The target was a phosphoribosyl-ATP pyrophosphatase, an enzyme of histidine biosynthesis, from an unclassified Candidatus Bathyarchaeota. Its site was largely helical, with many acidic side chains interspersed among nonpolar and basic ones. The binder was a 66-residue minibinder of three helices.

Target sequence: MVKPLGLGGFNMSWCFLDELYRVIESRRDKPVEGSYTSSLMSKGLEAVIDKVVEECMELIESARGGSKSEIVHEASDLIYHTLVLLAYLQIPSGMVPEELIRRRRRGHGGRRKPG

Starting binder: SRAALERRDERIKARLPRYFPGLSAERRARVLANVEASIPYRLQGLSEWQEDVERYFNGGDPAAAQ

This is the structural model for those sequences.
């Protein structure tokens, strides 16, 4: 995919998070000199955690009077670094939406499966 | 603006121990250094990771040459 845009529908917008995760996996598995993501991952788990803390604080402070675009910028940075943390720990990003879907269905689906 | 970002950084510095009281002084210093390092990118509306994404999707990706 040359361009990560226009997925043809509203429910397709979240597919881009899977594409971001593939970028991060590539930088983990095929490190690139001068790459921010490769460099961060090479510093280890605690460096990744420190970035998550930074982005969390920046998002929190942007909520205290920042513009919508500033808040979206910080939320995007936090999401990106959350994906870096998952990739560092070898956790496929798809497990997160799967878990959220399971939580929606637990009161309905957990006992109705393959009966 | 730069002045607004610097004031935000001072608020983060003051509040970081409140939200993350278990961080050591060394960890707090690294987090604050990261906050300061992000300012040039934020002034341009950019993120540190933007080139990784652009290169991966738009060609010239060094990893693709491997």
């Amino acid at each position: 995919m040359v361009k990560p845009l226009g997925l043809g529908g509203f429910n397709m917008s979240w597919c881009f998070l899977d594409e971001l995760y593939r970028v991060i996996e590539s930088r983990r598995d095929k490190p690139v000199e001068g790459s921010y993501t490769s460099s961060l991952m090479s510093k280890g788990l605690e460096a990744v955690i420190d970035k998550v803390v930074e982005e969390c604080m920046e998002l929190i402070e942007s909520a205290r009077g920042g513009s919508k675009s500033e808040i979206v910028h910080e939320a995007s940075d936090l999401i990106y670094h959350t994906l870096v943390l998952l990739a560092y720990l070898q956790i496929p990003s798809g497990m997160v939406p799967e878990e959220l879907i399971r939580r929606r269905r637990r009161g309905h689906g957990g006992r109705r499966k393959p009966g | 603006s730069r002045a607004a970002l610097e004031r935000r950084d001072e608020r983060i510095k003051a509040r970081l121990p409140r939200y993350f009281p278990g961080l050591s002084a060394e960890r707090r210093a690294r987090v604050l250094a990261n906050v300061e390092a992000s300012i040039p990118y934020r002034l341009q509306g950019l993120s540190e990771w933007q080139e990784d994404v652009e290169r991966y999707f738009n060609g010239g990706d060094p990893a693709a040459a491997q």

All structures and outcomes were computed rather than measured, so every statement about binding is a prediction drawn from a modeled interface.

Initially, the binder's first helix lay along target Met57 and Glu61, its second ran from target Asp50 toward Asp77, and its third met target Val23, Arg27 and Tyr36. Each mutant was made from the running best and compared with it.

## Mutant 1

S38Q+D52Q was strongly disfavored by the calculation. Binder Asp52 had formed a salt bridge with target Arg27 and hydrogen bonds with Ser35 and Thr37, whereas neutral glutamine kept only a bond to Thr37. Binder Gln38 gained hydrogen bonds, but neighboring Arg42 lost its bridges to target Glu55, Glu58 and Asp77. Either disturbance could have been responsible.

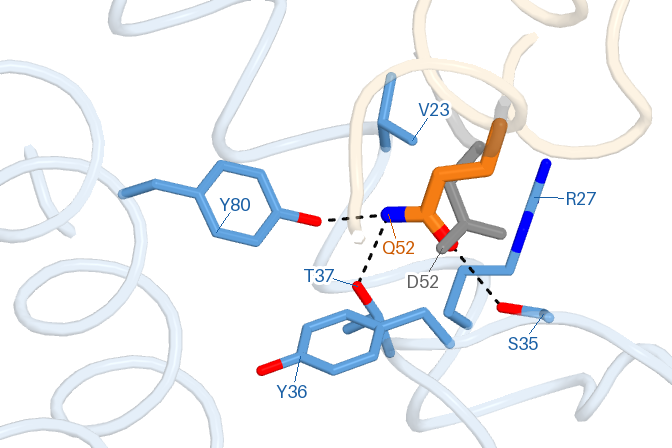
D52Q, with the old side chain in gray, the new one in orange, and target residues including Arg27, Ser35 and Thr37 in blue. These views use one predicted model apiece and draw its polar contacts as dashes; the discussion ignores those that don't recur across predictions.

## Mutant 2

The calculation strongly disfavored L16N+R42E. Binder Arg42 had paired with target Glu55, Glu58, Glu74 and Asp77, and glutamate instead put a negative charge beside Glu58 and Glu74. Repulsion was a likely cause, although binder Asn16 also set a polar group against target Met57 in place of leucine.

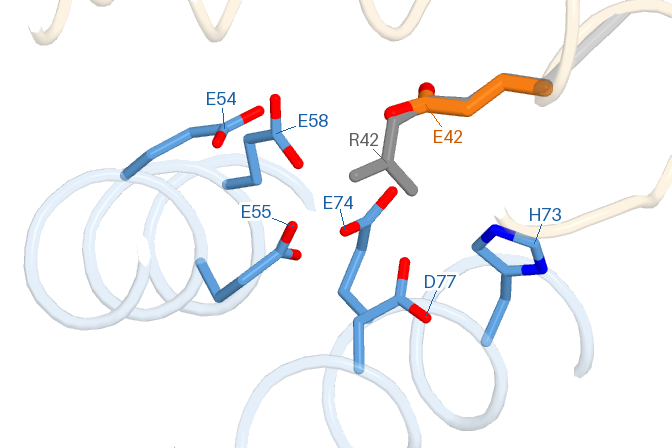
R42E among target Glu55, Glu58, Glu74 and Asp77.

## Mutant 3

A4R+L46R was favored and became the running best. Binder Ala4 had made no lasting contact, but the longer, positive arginine reached target Glu70. Binder Arg46 only grazed target His73, losing a backbone hydrogen bond, while binder Arg42 and Ser47 gained contacts with that histidine. The new salt bridge plausibly helped, though neither mutation was tested alone.

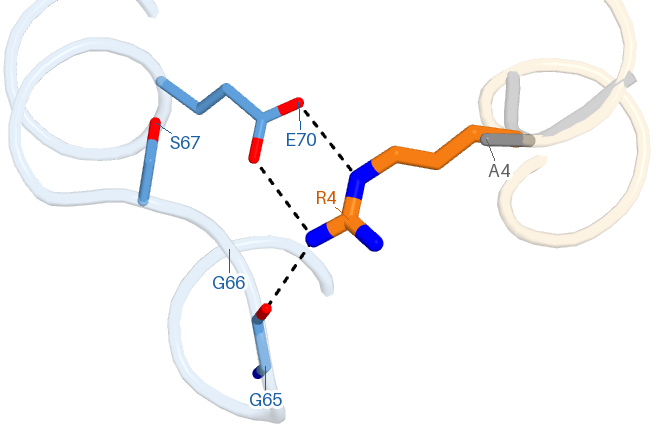
A4R near target Ser67 and Glu70.

## Mutant 4

R27Y+R42L was disfavored by a wide margin. Tyrosine at binder position 27 replaced salt bridges to target Glu46 and Asp50 with a hydrogen bond and packing against Asp50. Binder Leu42 still touched target His73 but could not pair with Glu74. Removing positive charge from this acidic surface probably explained the loss.

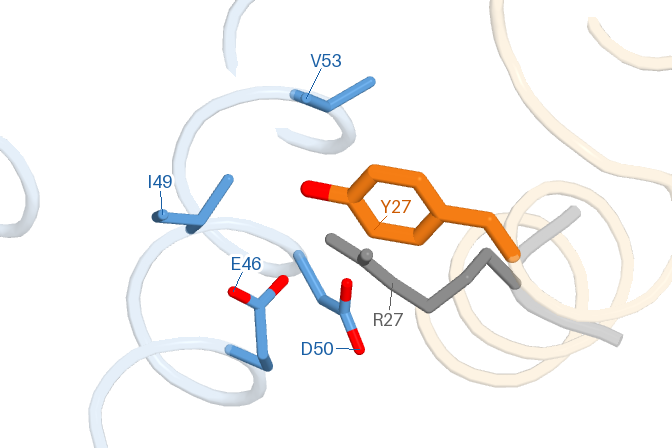
R27Y beside target Glu46 and Asp50.

## Mutant 5

The calculation heavily disfavored R42G+D52L+Q66E. Binder Gly42 had no side chain to offer target His73 or Glu74, and binder Leu52 traded the polar network around target Arg27, Ser35 and Thr37 for contact with Val23. Binder position 66 made no stable contact before or after, which pointed to the other two mutations.

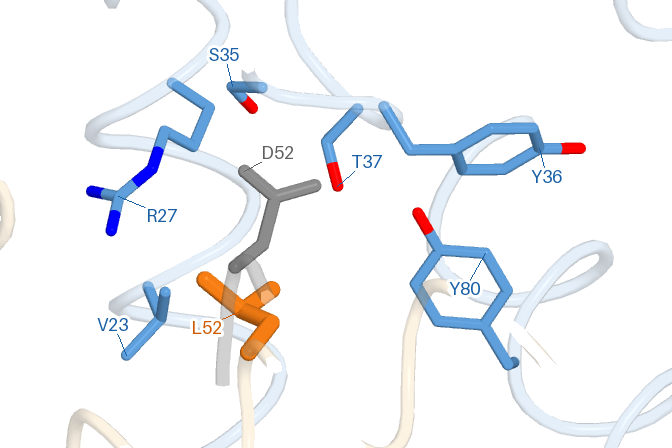
D52L with target Val23, Arg27, Ser35 and Thr37.

## Mutant 6

R30Q+F57V was neither favored nor disfavored, and the running best stood. Binder Gln30 rested against target Asp50 without the former salt bridge, and the small Val57 lost phenylalanine's contacts with target Phe16, Glu19 and Val23. Neither set of interactions appeared essential.

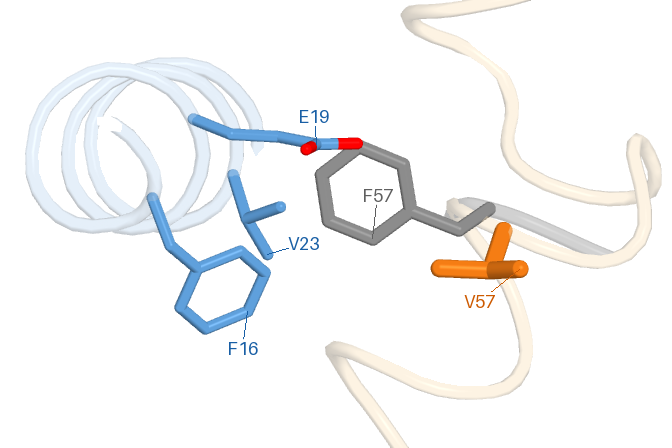
F57V opposite target Phe16, Glu19 and Val23.

## Mutant 7

F20Y+G45I was strongly disfavored. With its added hydroxyl, binder Tyr20 kept contact with target Val53 but lost Met57. Binder Ile45 gained packing against target Glu70 and His73, while binder Arg8 switched its salt bridge from target Glu74 to Glu70. Polarity at a nonpolar patch, or bulk in place of a flexible loop glycine, may have outweighed the added contacts.

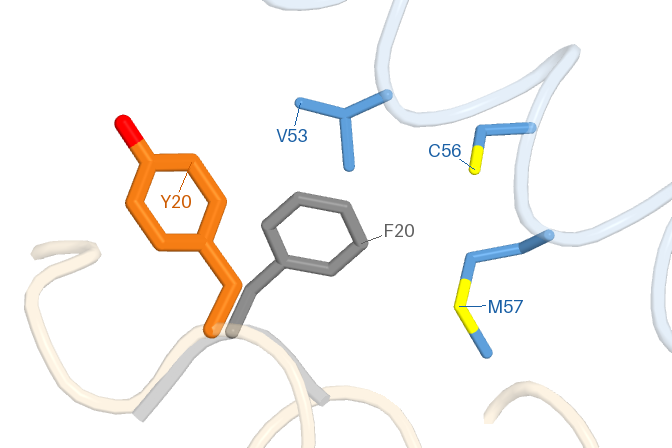
F20Y beside target Val53, Cys56 and Met57.

## Mutant 8

The calculation favored R11A+R15N, and both mutations were carried forward. Both binder arginines had paired with target Glu61, but Arg15 also lay near the positive target Arg64. Now binder Ala11 touched Glu61 and Asn15 hydrogen-bonded to it, while binder Tyr19 gained target Ile60 and binder Arg42 bridged to target Glu54. Relief of repulsion, together with these adjustments, may have repaid the lost salt bridges.

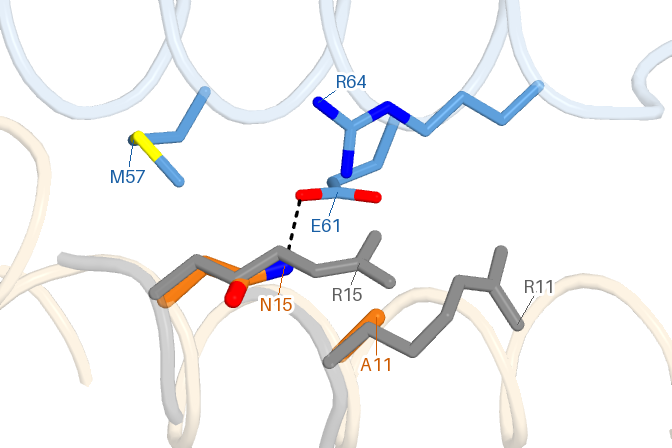
R15N and R11A near target Met57, Glu61 and Arg64.

## Mutant 9

S47T+Y56F was disfavored. Binder Ser47 had hydrogen-bonded to target Asp77, a bond that the branched threonine did not keep, and the adjacent backbone bond to target His73 also disappeared. Binder Phe56 preserved tyrosine's packing against target Arg22, Val23 and Ser26, making the loop mutation the likelier cause.

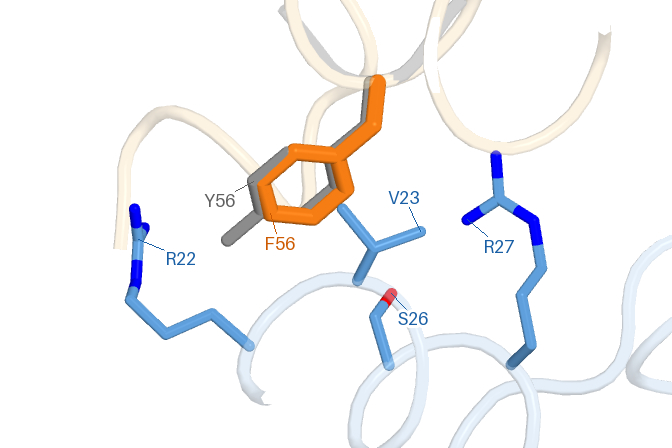
Y56F against target Arg22, Val23 and Ser26.

## Mutant 10

The calculation was essentially indifferent to R27M+E48Q, which was not retained. Binder Met27 gave up the salt bridges to target Glu46 and Asp50. Binder Gln48 replaced a bridge to target Lys51 with a hydrogen bond, but also removed a negative charge near target Glu54 and Glu55. These effects may have been small or may have cancelled.

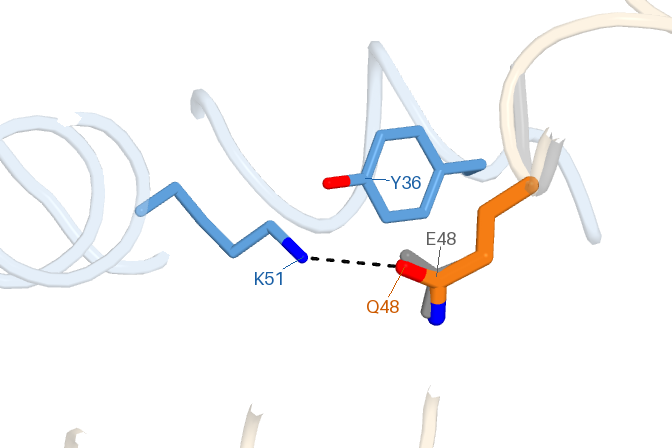
E48Q with target Tyr36 and Lys51.

## Mutant 11

R27M+D52E came out about level with the running best and was set aside. Binder Met27 again lost arginine's salt bridges. Binder Glu52, despite its extra length, kept the bridge to target Arg27 and the hydrogen bonds to Ser35 and Thr37. The contrast with glutamine and leucine suggested that this position needed a carboxylate.

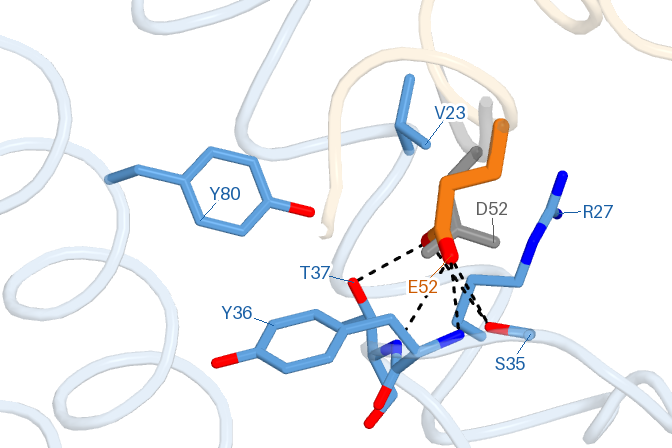
D52E with target Arg27, Ser35, Tyr36 and Thr37.

## Mutant 12

R27S+V31I+R46P was sharply disfavored. Binder Ser27 lost its acidic partners, and Pro46 lost the backbone hydrogen bond to target His73. Binder Ile31 touched the same residues as valine, but nearby Asn34 came away from target Lys51 and Glu54. Extra bulk or a proline-constrained loop might have shifted the second helix, though the effects could not be separated.

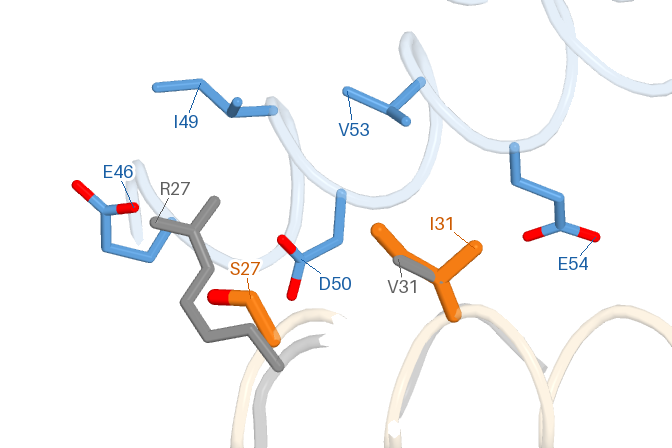
V31I and R27S near target Glu46, Asp50, Val53 and Glu54.

## Mutant 13

The calculation disfavored Y19R+D61R+Q66R. Binder Arg19 still lay against target Met57 and Ile60, but faced Arg64 with a like charge where tyrosine had made a hydrogen bond. In the binder's tail, Arg61 lost the bridge to target Arg27, and Arg66 lost contact with target Lys30 and Pro31. Positive charge seemed ill suited to these basic parts of the site.

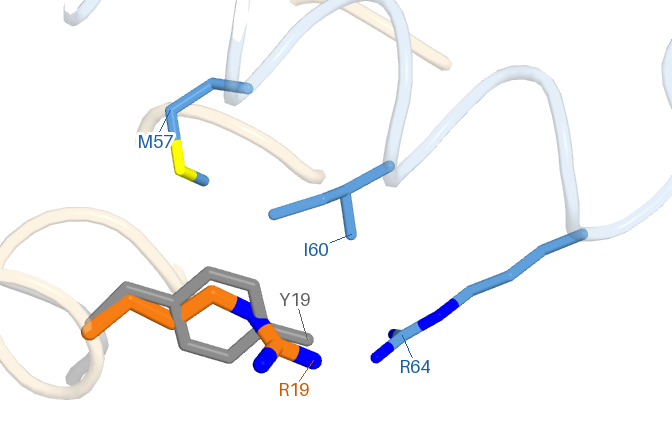
Y19R beside target Met57, Ile60 and Arg64.

## Mutant 14

R4K+V31A was strongly disfavored. Binder Val31 had fitted against target Asp50, Val53 and Glu54, which alanine scarcely reached, so lost packing was a likely cause. Binder Lys4 kept the bridge to target Glu70 but could not be assumed harmless, because binder Arg8 also left target Glu58 and Glu74 for Glu70.

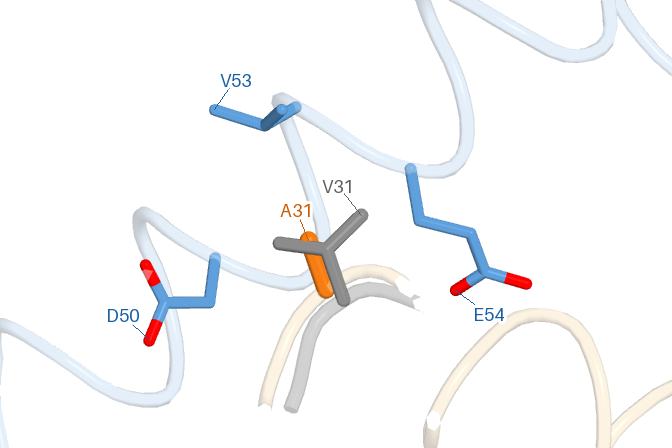
V31A opposite target Asp50, Val53 and Glu54.

## Mutant 15

The calculation disfavored Y19F+F20L+W49Y by a large margin. Binder Phe19 lacked the hydroxyl for bonding to target Arg64, and binder Leu20 lost most of the packing against target Val53 and Met57. Binder Tyr49 kept tryptophan's partners and added target His81. The visible losses lay mainly at positions 19 and 20, although the smaller ring at 49 may also have contributed.

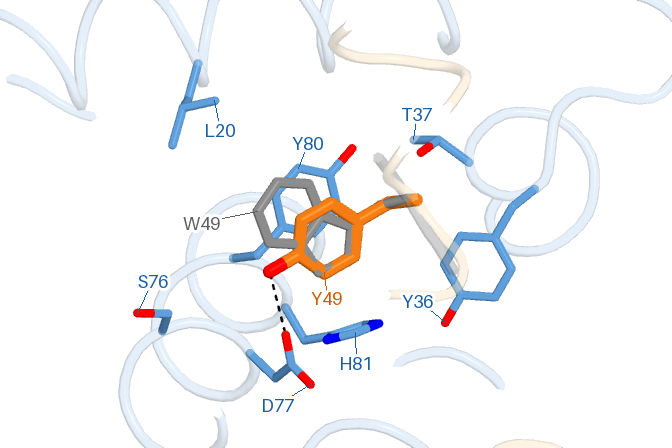
W49Y among target Tyr36, Asp77, Tyr80 and His81.

## Mutant 16

Y19F+W49Y+Y56D was heavily disfavored. Binder Phe19 and Tyr49 behaved as before, while Asp56 gained a bridge to target Arg27 but lost contact with Arg22 and Ser26. The binder loop also lost its hydrogen bonds to target His73 and Asp77. A large decline with binder Phe20 intact cast suspicion on the shared mutations, without isolating either.

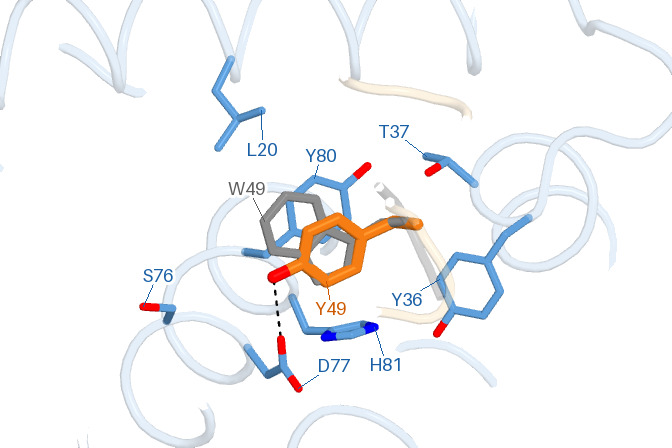
W49Y with target Leu20, Tyr36, Asp77 and Tyr80.

## Mutant 17

Y19L+E48R was disfavored by the calculation. Binder Leu19 retained target Met57 but lost Ile60 and Arg64. Binder Arg48 escaped the repulsion from target Glu54 and Glu55, yet formed no bridge to either and forfeited the one to Lys51. Losses at both positions could have mattered.

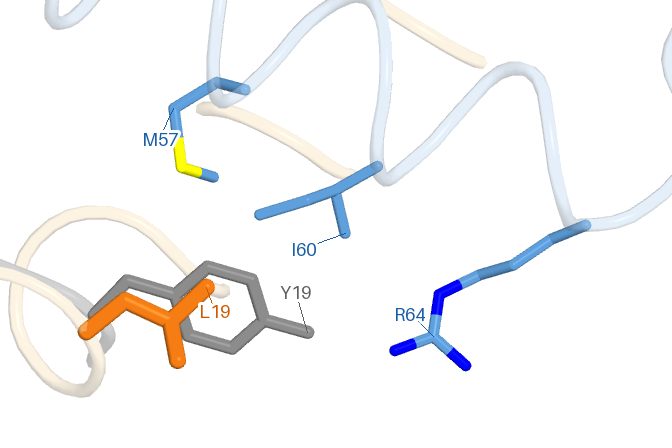
Y19L near target Met57, Ile60 and Arg64.

## Mutant 18

The calculation favored D9Y+R30V+I39R, making it the running best. Binder Val30 rested against target Asp50 in place of a salt bridge, and binder positions 9 and 39 had no persistent target contact before or after. The contacts did not explain the gain.

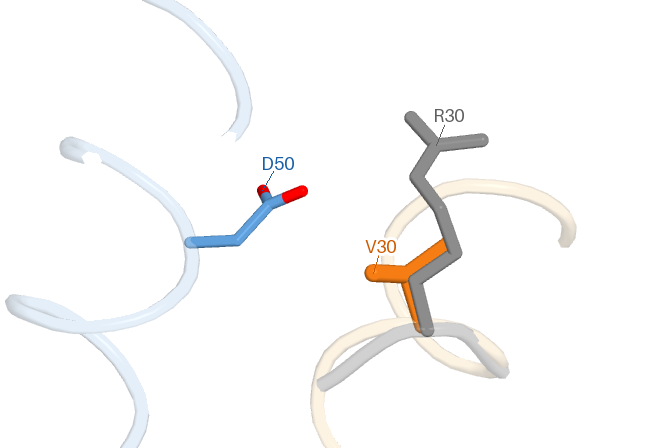
R30V beside target Asp50.

## The overall best design

The best design carried A4R+D9Y+R11A+R15N+R30V+I39R+L46R. The calculation strongly favored it over the starting binder, and its interface was predicted with confidence.

Final binder: SRARLERRYEAIKANLPRYFPGLSAERRAVVLANVEASRPYRLQGRSEWQEDVERYFNGGDPAAAQ

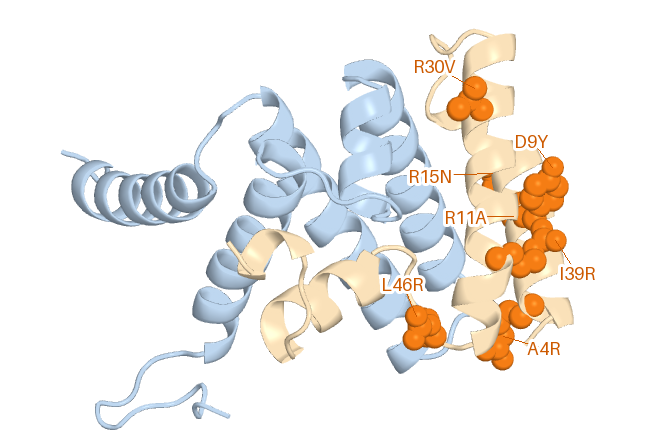
The final complex, with the target in pale blue, the binder in pale orange, and side chains that differ from the start as orange spheres.

Taken together, the predictions favored a binder that matched the target's charge locally, although the role of each position remained an inference because mutations always came in groups. The acidic region suited arginine at binder position 42, accompanied by Arg8 and by Arg4 opposite target Glu70. Target Arg27, Ser35 and Thr37 called for a carboxylate at binder position 52, while a neutral residue at binder position 15 suited the surroundings of target Arg64.

The favored designs also kept closely fitting side chains: binder Tyr19 and Phe20 over target Met57, binder Val31 against target Val53, and binder Trp49 against target Tyr36 and Tyr80. They retained binder Gly45 and Ser47 in the loop by target His73 and Asp77. The binder was more tolerant elsewhere, accepting methionine at 27, glutamine or valine at 30, glutamine at 48 and valine at 57.

The predictions argued against removing the charge at binder position 42 or 52, placing arginine near target Arg64, Arg27 or Lys30, resizing binder Val31, replacing the aromatic residues at binder positions 19, 20 and 49, and putting proline or branched side chains into the loop at positions 45 to 47.